Designing a nanobody against a phage tail fiber assembly protein

The target was a phage tail fiber assembly protein, possibly a single domain of it. The site lay across a helical surface and an adjoining loop near the C-terminus.

Target sequence: MKDAEAEKLFRIREAEGTKNSLMQVAGEHIAPLQDAADLEIATEEETSLLEAWKKYRVLLNRVDTSTAPDIEWPIIPAL

Starting nanobody: QVQLVESGGGLVQPGGSLRLSCAASGFPIEKSFMYWVRQAPGKGPEWLSHMYAYSDYAKYTDSVKGRFTISRDNAKNTLYLQMNSLKPDDTAVYYCVALALEGPPGIYWGQGTQVTVSS

In silico complex, binder last:
């Protein structure tokens, strides 16, 4: 495999690993907030944060890693 | 364990400069998304700038673009924010934030450093 092809594949694999890790982080933040919402005990702050993390995860899922390294990653919620 | 420690804040006159440092331990910042966030009194947090994992690519919010520069030194595992042309509106607690992809993946915040811009 030529050096240029190996570099491209490496960047794609790196981006795939990054996306998987970010999806895991997003899921870990969403789960307890979703539980609070499902039980109808979420505070206003928890509801807003749940919406922000879900929006983040939607945008993240749409990231096309085949365009590595030219990827625009979504920004995590500030809280 | 993971730790982020900010330093370099202080009192400065309008038009002045400060350089903030964020020393990280327990994870490699090279493999992390690194952010600067500030929170002024009575306001919500504002994302200012960040660098992608595995990249020197940096982004800035419009309010600081051209005045602030984010950088990192992977050998020292330290993130920096060079702040020039400071204005009273820049007064806030400044936080270093890491989205770590290795070690325990997660989001980690420093304790913050106060920056006060006053004539």
């Amino acid at each position: 495999m030529k050096d240029a092809e190996a570099e491209k594949l490496f960047r794609i694999r790196e981006a795939e690993g990054t996306k998987n890790s970010l999806m895991q982080v997003a899921g870990e933040h969403i789960a307890p907030l979703q539980d609070a919402a499902d039980l109808e005990i979420a505070t206003e702050e928890e509801t807003s944060l749940l919406e922000a993390w879900k929006k983040y995860r939607v945008l993240l899922n749409r990231v096309d890693t085949s365009t590595a390294p030219d990827i625009e990653w979504p920004i995590i919620p500030a809280l | 364990q993971v730790q982020l420690v900010e330093s370099g804040g202080g009192l400065v006159q309008p038009g002045g400069s400060l350089r903030l440092s964020c020393a990280a331990s327990g994870f490699p910042i090279e493999k992390s998304f690194m952010y600067w966030v500030r929170q002024a009194p009575g306001k919500g947090p504002e994302w200012l700038s960040h660098m992608y994992a595995y990249s020197d690519y940096a982004k800035y919010t419009d309010s600081v673009k051209g005045r602030f520069t984010i950088s990192r030194d992977n050998a020292k595992n330290t993130l920096y924010l060079q702040m020039n042309s400071l204005k009273p509106d820049d007064t806030a607690v400044y936080y270093c934030v890491a989205l770590a992809l290795e070690g325990p993946p997660g989001i980690y915040w420093g304790q913050g450093t106060q920056v006060t811009v006053s004539s």

Numbering ran sequentially along each chain, without an antibody scheme. Every structure and every effect on binding was computed, and none was measured. Each variant was built on the best design so far, the reference, and compared with it.

1. The first variant combined Y52R and Y54W in CDR2. Tyr52 had packed against target Trp73 and hydrogen-bonded to its backbone, while Tyr54 touched target Glu14. Predicted affinity fell, and the starting design remained the reference. No reliable pose emerged. The new charge or the larger ring may have fitted poorly, but their effects could not be separated.

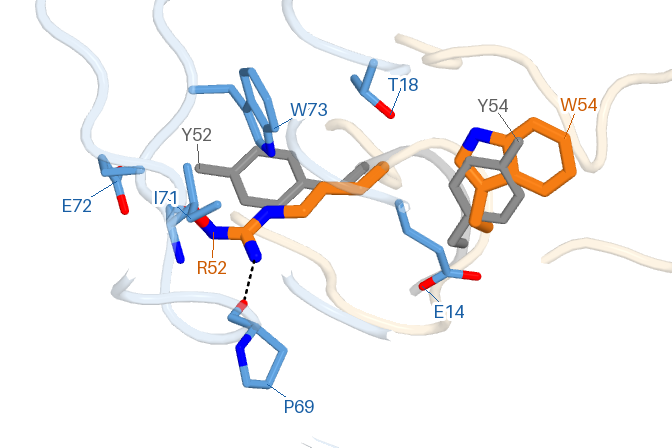
Y52R and Y54W near target Glu14 and Trp73, with old side chains gray, new ones orange and target residues blue. Throughout, dashed lines are the polar contacts of just the one model drawn; a bond that most other predictions lack is treated as absent in the text.

2. Next came E30D in CDR1 with Y54F in CDR2. Glu30 had no steady partner, and Tyr54 lay against target Glu14. The pair brought a predicted gain and became the reference. Asp30 likewise made no lasting contact, and Phe54 still met Glu14. The hydroxyl at 54 seemed dispensable, but the contacts did not explain the gain or show which change produced it.

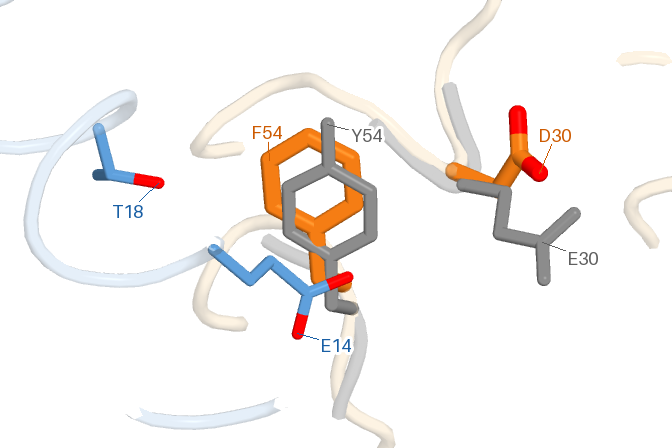
Y54F and E30D, with target Glu14 and Thr18.

3. Y35E replaced a CDR1 tyrosine that rested on target Ile76. Predicted affinity fell sharply. The complex could not be modelled with confidence, probably because a carboxylate was costly to bury against isoleucine and covered less of it than the ring had.

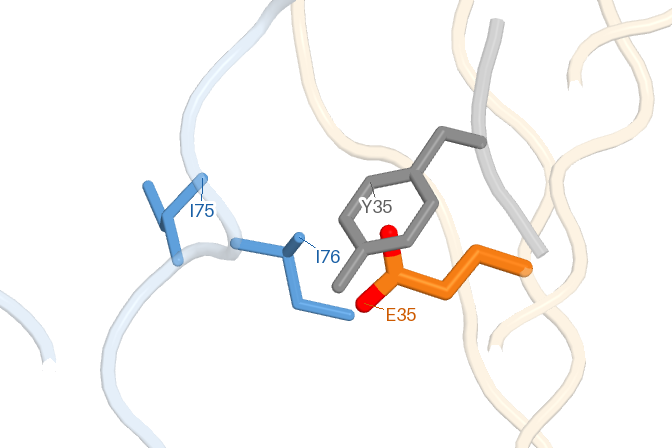
Y35E beside target Ile75 and Ile76.

4. In CDR2, H50L changed the histidine that leaned on target Ile75. The result was a large predicted loss, with no dependable pose. Although leucine was more hydrophobic, its branched shape may have fitted badly where a flat, polar ring had sat.

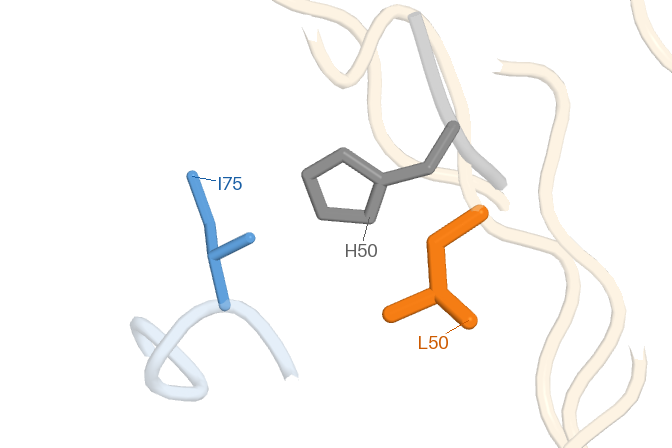
H50L beside target Ile75.

5. Y52D shortened the CDR2 residue that packed on target Trp73 and hydrogen-bonded to its backbone. Predicted affinity rose, and this variant became the reference. Asp52 still touched Trp73, but the hydrogen bond was gone, so that bond was evidently not essential. A compact polar group may have sat more comfortably here, though the contacts alone did not account for the gain.

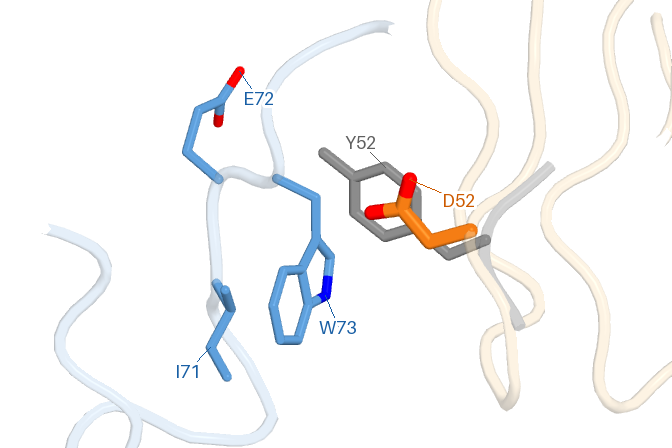
Y52D with target Ile71, Glu72 and Trp73.

6. D52F put a ring in place of the aspartate touching target Trp73. A large predicted loss followed, and the pose became uncertain. Tyrosine had been accommodated, so size alone was an unlikely cause. Phenylalanine perhaps brought the bulk without a polar tip to compensate.

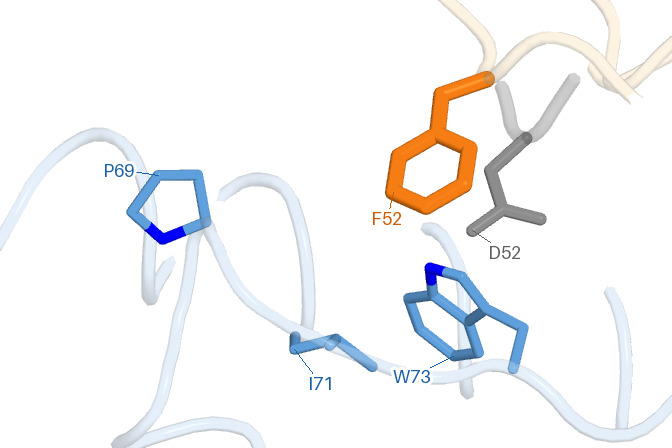
D52F with target Pro69, Ile71 and Trp73.

7. This variant paired F33W in CDR1 with I107K in CDR3. Phe33 had nestled among target Thr18, Leu22 and Trp73, and Ile107 against target Val25, His29, Trp53 and Ile76. Predicted affinity fell steeply, leaving no trustworthy pose. Tryptophan might have crowded the first patch, and lysine might have carried charge into the largely nonpolar second; either could have sufficed.

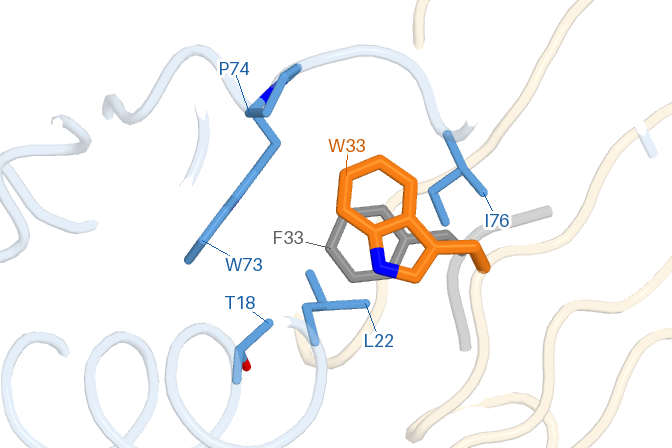
F33W among target Thr18, Leu22, Trp73 and Ile76.

8. Y35G in CDR1 came with D52E in CDR2. In the reference, Tyr35 covered target Ile75 and Ile76, and Asp52 met target Trp73. The predicted loss was large, and no convincing complex formed. Removing the tyrosine ring plausibly left a cavity, though the longer acid at 52 could also have contributed.

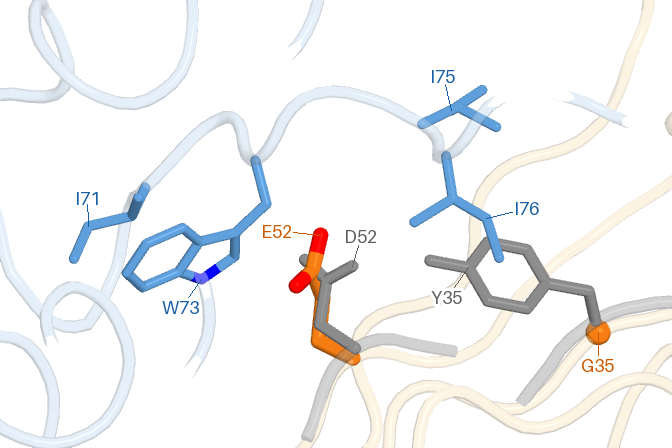
D52E and Y35G laid onto the earlier design's pose, near target Trp73, Ile75 and Ile76.

9. G106D added a side chain to a CDR3 glycine that had no steady contact with the target. It gave a predicted gain and was carried forward as the reference. Asp106 hydrogen-bonded to target His29, while the binder's Ile107 lost its contact with that histidine. A carboxylate could accept a hydrogen bond from the imidazole ring, and this polar pairing probably outweighed the lost packing.

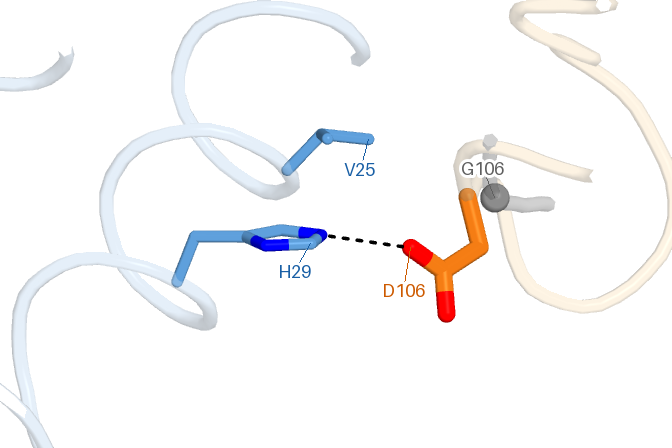
G106D with target Val25 and His29.

10. K59Y replaced the CDR2 lysine that formed a salt bridge with target Glu72. Predicted affinity was essentially unchanged, and the reference was kept. Tyr59 found no steady partner. The bridge therefore seemed to contribute little, as is common for charge pairs that compete with water.

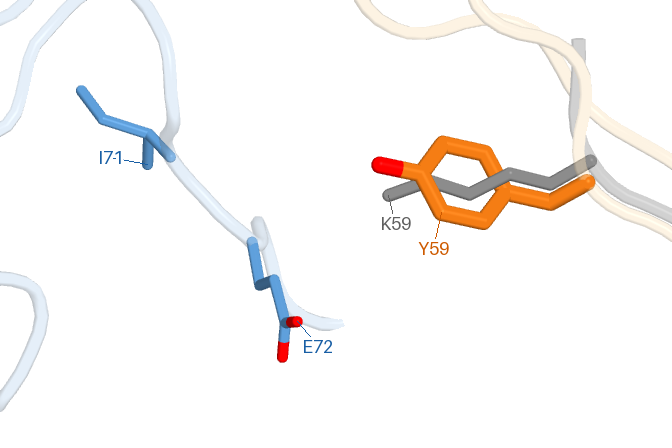
K59Y near target Ile71 and Glu72.

11. F33D and Y35R both altered CDR1, where Phe33 touched target Thr18, Leu22 and Trp73, and Tyr35 touched target Ile75 and Ile76. Together they caused a large predicted loss. The nanobody could no longer be placed reliably. Charged groups were probably poor substitutes for rings on this hydrophobic surface, although neither change was tested alone.

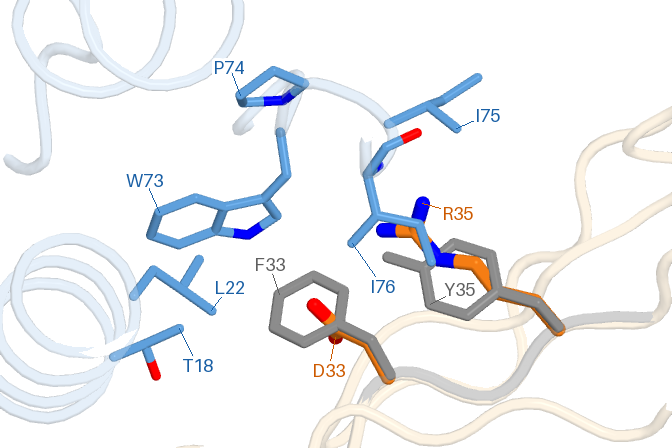
F33D and Y35R laid onto the earlier design's pose, with target Thr18, Leu22, Trp73, Ile75 and Ile76.

12. D52Y in CDR2 was combined with D106S in CDR3. Asp52 had touched target Trp73, and Asp106 had hydrogen-bonded to target His29. Predicted affinity fell. Tyr52 regained its bond to the Trp73 backbone and packed against target Glu72 and Trp73, while Ser106 only grazed target Val25. The binder's Pro105 picked up target Gln24, but its Leu101 let go of target Leu22. Both changes removed aspartates that had earlier brought predicted gains, so both may have contributed.

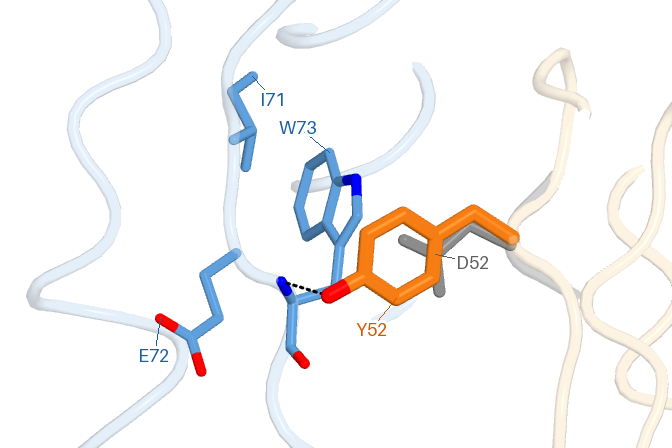
D52Y with target Ile71, Glu72 and Trp73.

13. Y35M in CDR1 accompanied L99W in CDR3. Tyr35 had lain on target Ile75 and Ile76, and Leu99 between target Leu22 and Ile76. Predicted affinity fell a long way, and no pose was credible. Both replacements were hydrophobic, which pointed to shape: methionine lacked the flat ring, and tryptophan may have overfilled the leucine's space. The blame could not be divided.

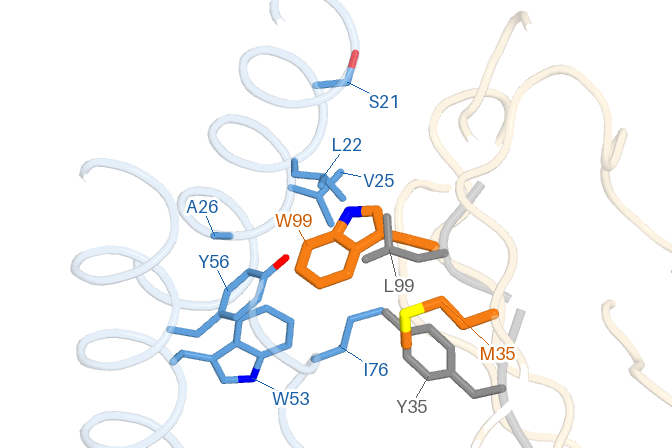
L99W and Y35M, with target Leu22, Val25, Trp53 and Ile76.

14. I107R changed the CDR3 isoleucine seated against target Trp53 and Ile76. This alone produced a large predicted loss, with no secure pose. A long, charged side chain probably could not replace compact nonpolar packing, a reading that also fitted the earlier variant containing lysine here.

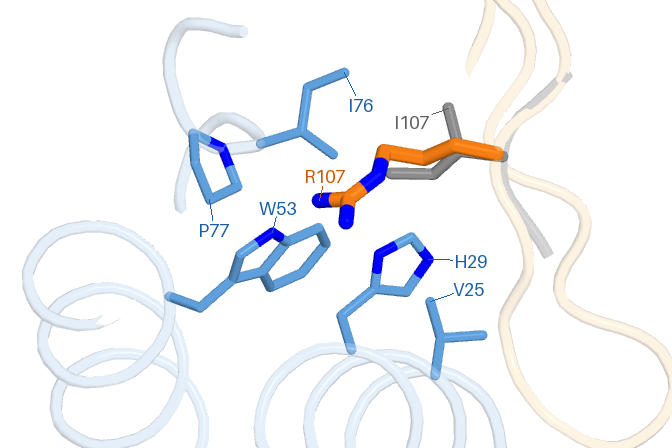
I107R laid onto the earlier design's pose, near target Val25, His29, Trp53 and Ile76.

15. F33W in CDR1 was joined by V97L at the base of CDR3. Phe33 had contacted target Thr18, Leu22 and Trp73, whereas Val97 only brushed target Ile76. Predicted affinity fell heavily, and the binding position was left in doubt. Both changes added volume, suggesting crowding. Tryptophan at 33 had now appeared in two large predicted losses, but never by itself.

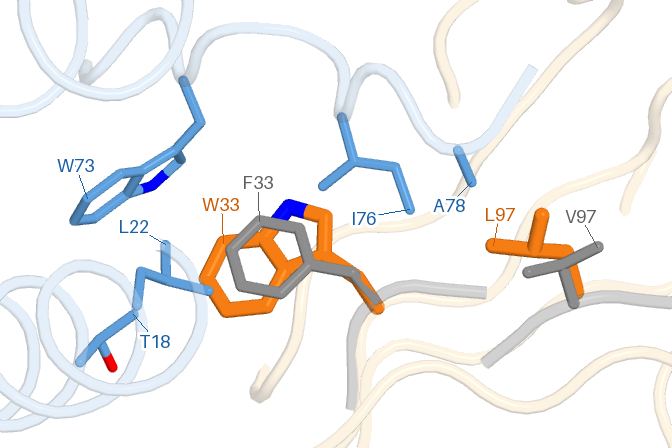
F33W and V97L, with target Thr18, Leu22, Trp73 and Ile76.

16. F33G removed the CDR1 side chain that bridged target Thr18, Leu22 and Trp73. The predicted loss was severe, and no reliable pose remained. This single change suggested that the phenyl ring was an anchor, reaching both the target's helix and its loop, although glycine could also have loosened the binder's backbone.

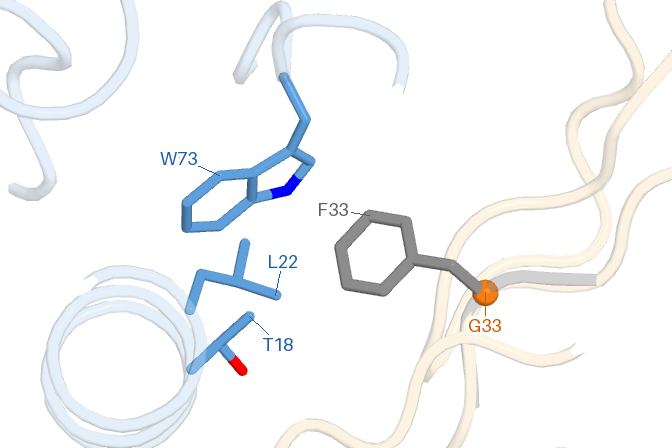
F33G laid onto the earlier design's pose, with target Thr18, Leu22 and Trp73.

17. D106P replaced the CDR3 aspartate hydrogen-bonded to target His29. Predicted affinity fell sharply. Pro106 packed against target Val25, but the bond to His29 was gone. Earlier designs had fared reasonably with glycine and no such bond, so proline's rigid backbone probably also disturbed the loop.

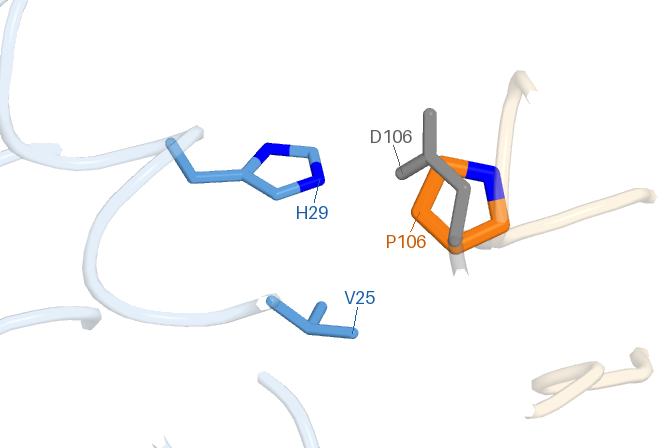
D106P with target Val25 and His29.

The best design overall was variant 9, carrying E30D, Y52D, Y54F and G106D. Its predicted affinity was far above that of the start, and its interface was modelled with confidence.

Final nanobody: QVQLVESGGGLVQPGGSLRLSCAASGFPIDKSFMYWVRQAPGKGPEWLSHMDAFSDYAKYTDSVKGRFTISRDNAKNTLYLQMNSLKPDDTAVYYCVALALEGPPDIYWGQGTQVTVSS

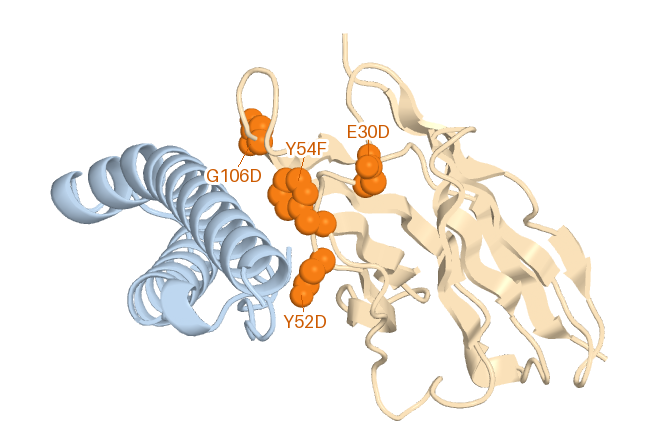
The whole final complex, with the target pale blue, the binder pale orange and the side chains that differ from the start as orange spheres.

For this target, the predictions favored a closely fitted, mostly hydrophobic center. The binder needed phenylalanine at 33 against target Thr18, Leu22 and Trp73, the flat histidine at 50 against target Ile75, and a compact nonpolar residue at 107 against target Trp53 and Ile76. Tyrosine at 35, over target Ile75 and Ile76, did better than every variant that replaced it. The binder's Leu99 and Leu101 covered target Leu22, and its framework Pro45 and Trp47 met target Leu79 and Ile75, though none of these was tested alone.

Around that center, the predictions favored aspartate at binder position 52, beside target Trp73, and at 106, paired with target His29. Phenylalanine served at 54, while the salt bridge from the binder's Lys59 appeared optional. They argued against charge at 35 or 107, loss of the ring at 33, leucine at 50, phenylalanine at 52 and proline at 106. Less certainly, since these changes came only in pairs, they also argued against extra bulk at 33, 97 and 99.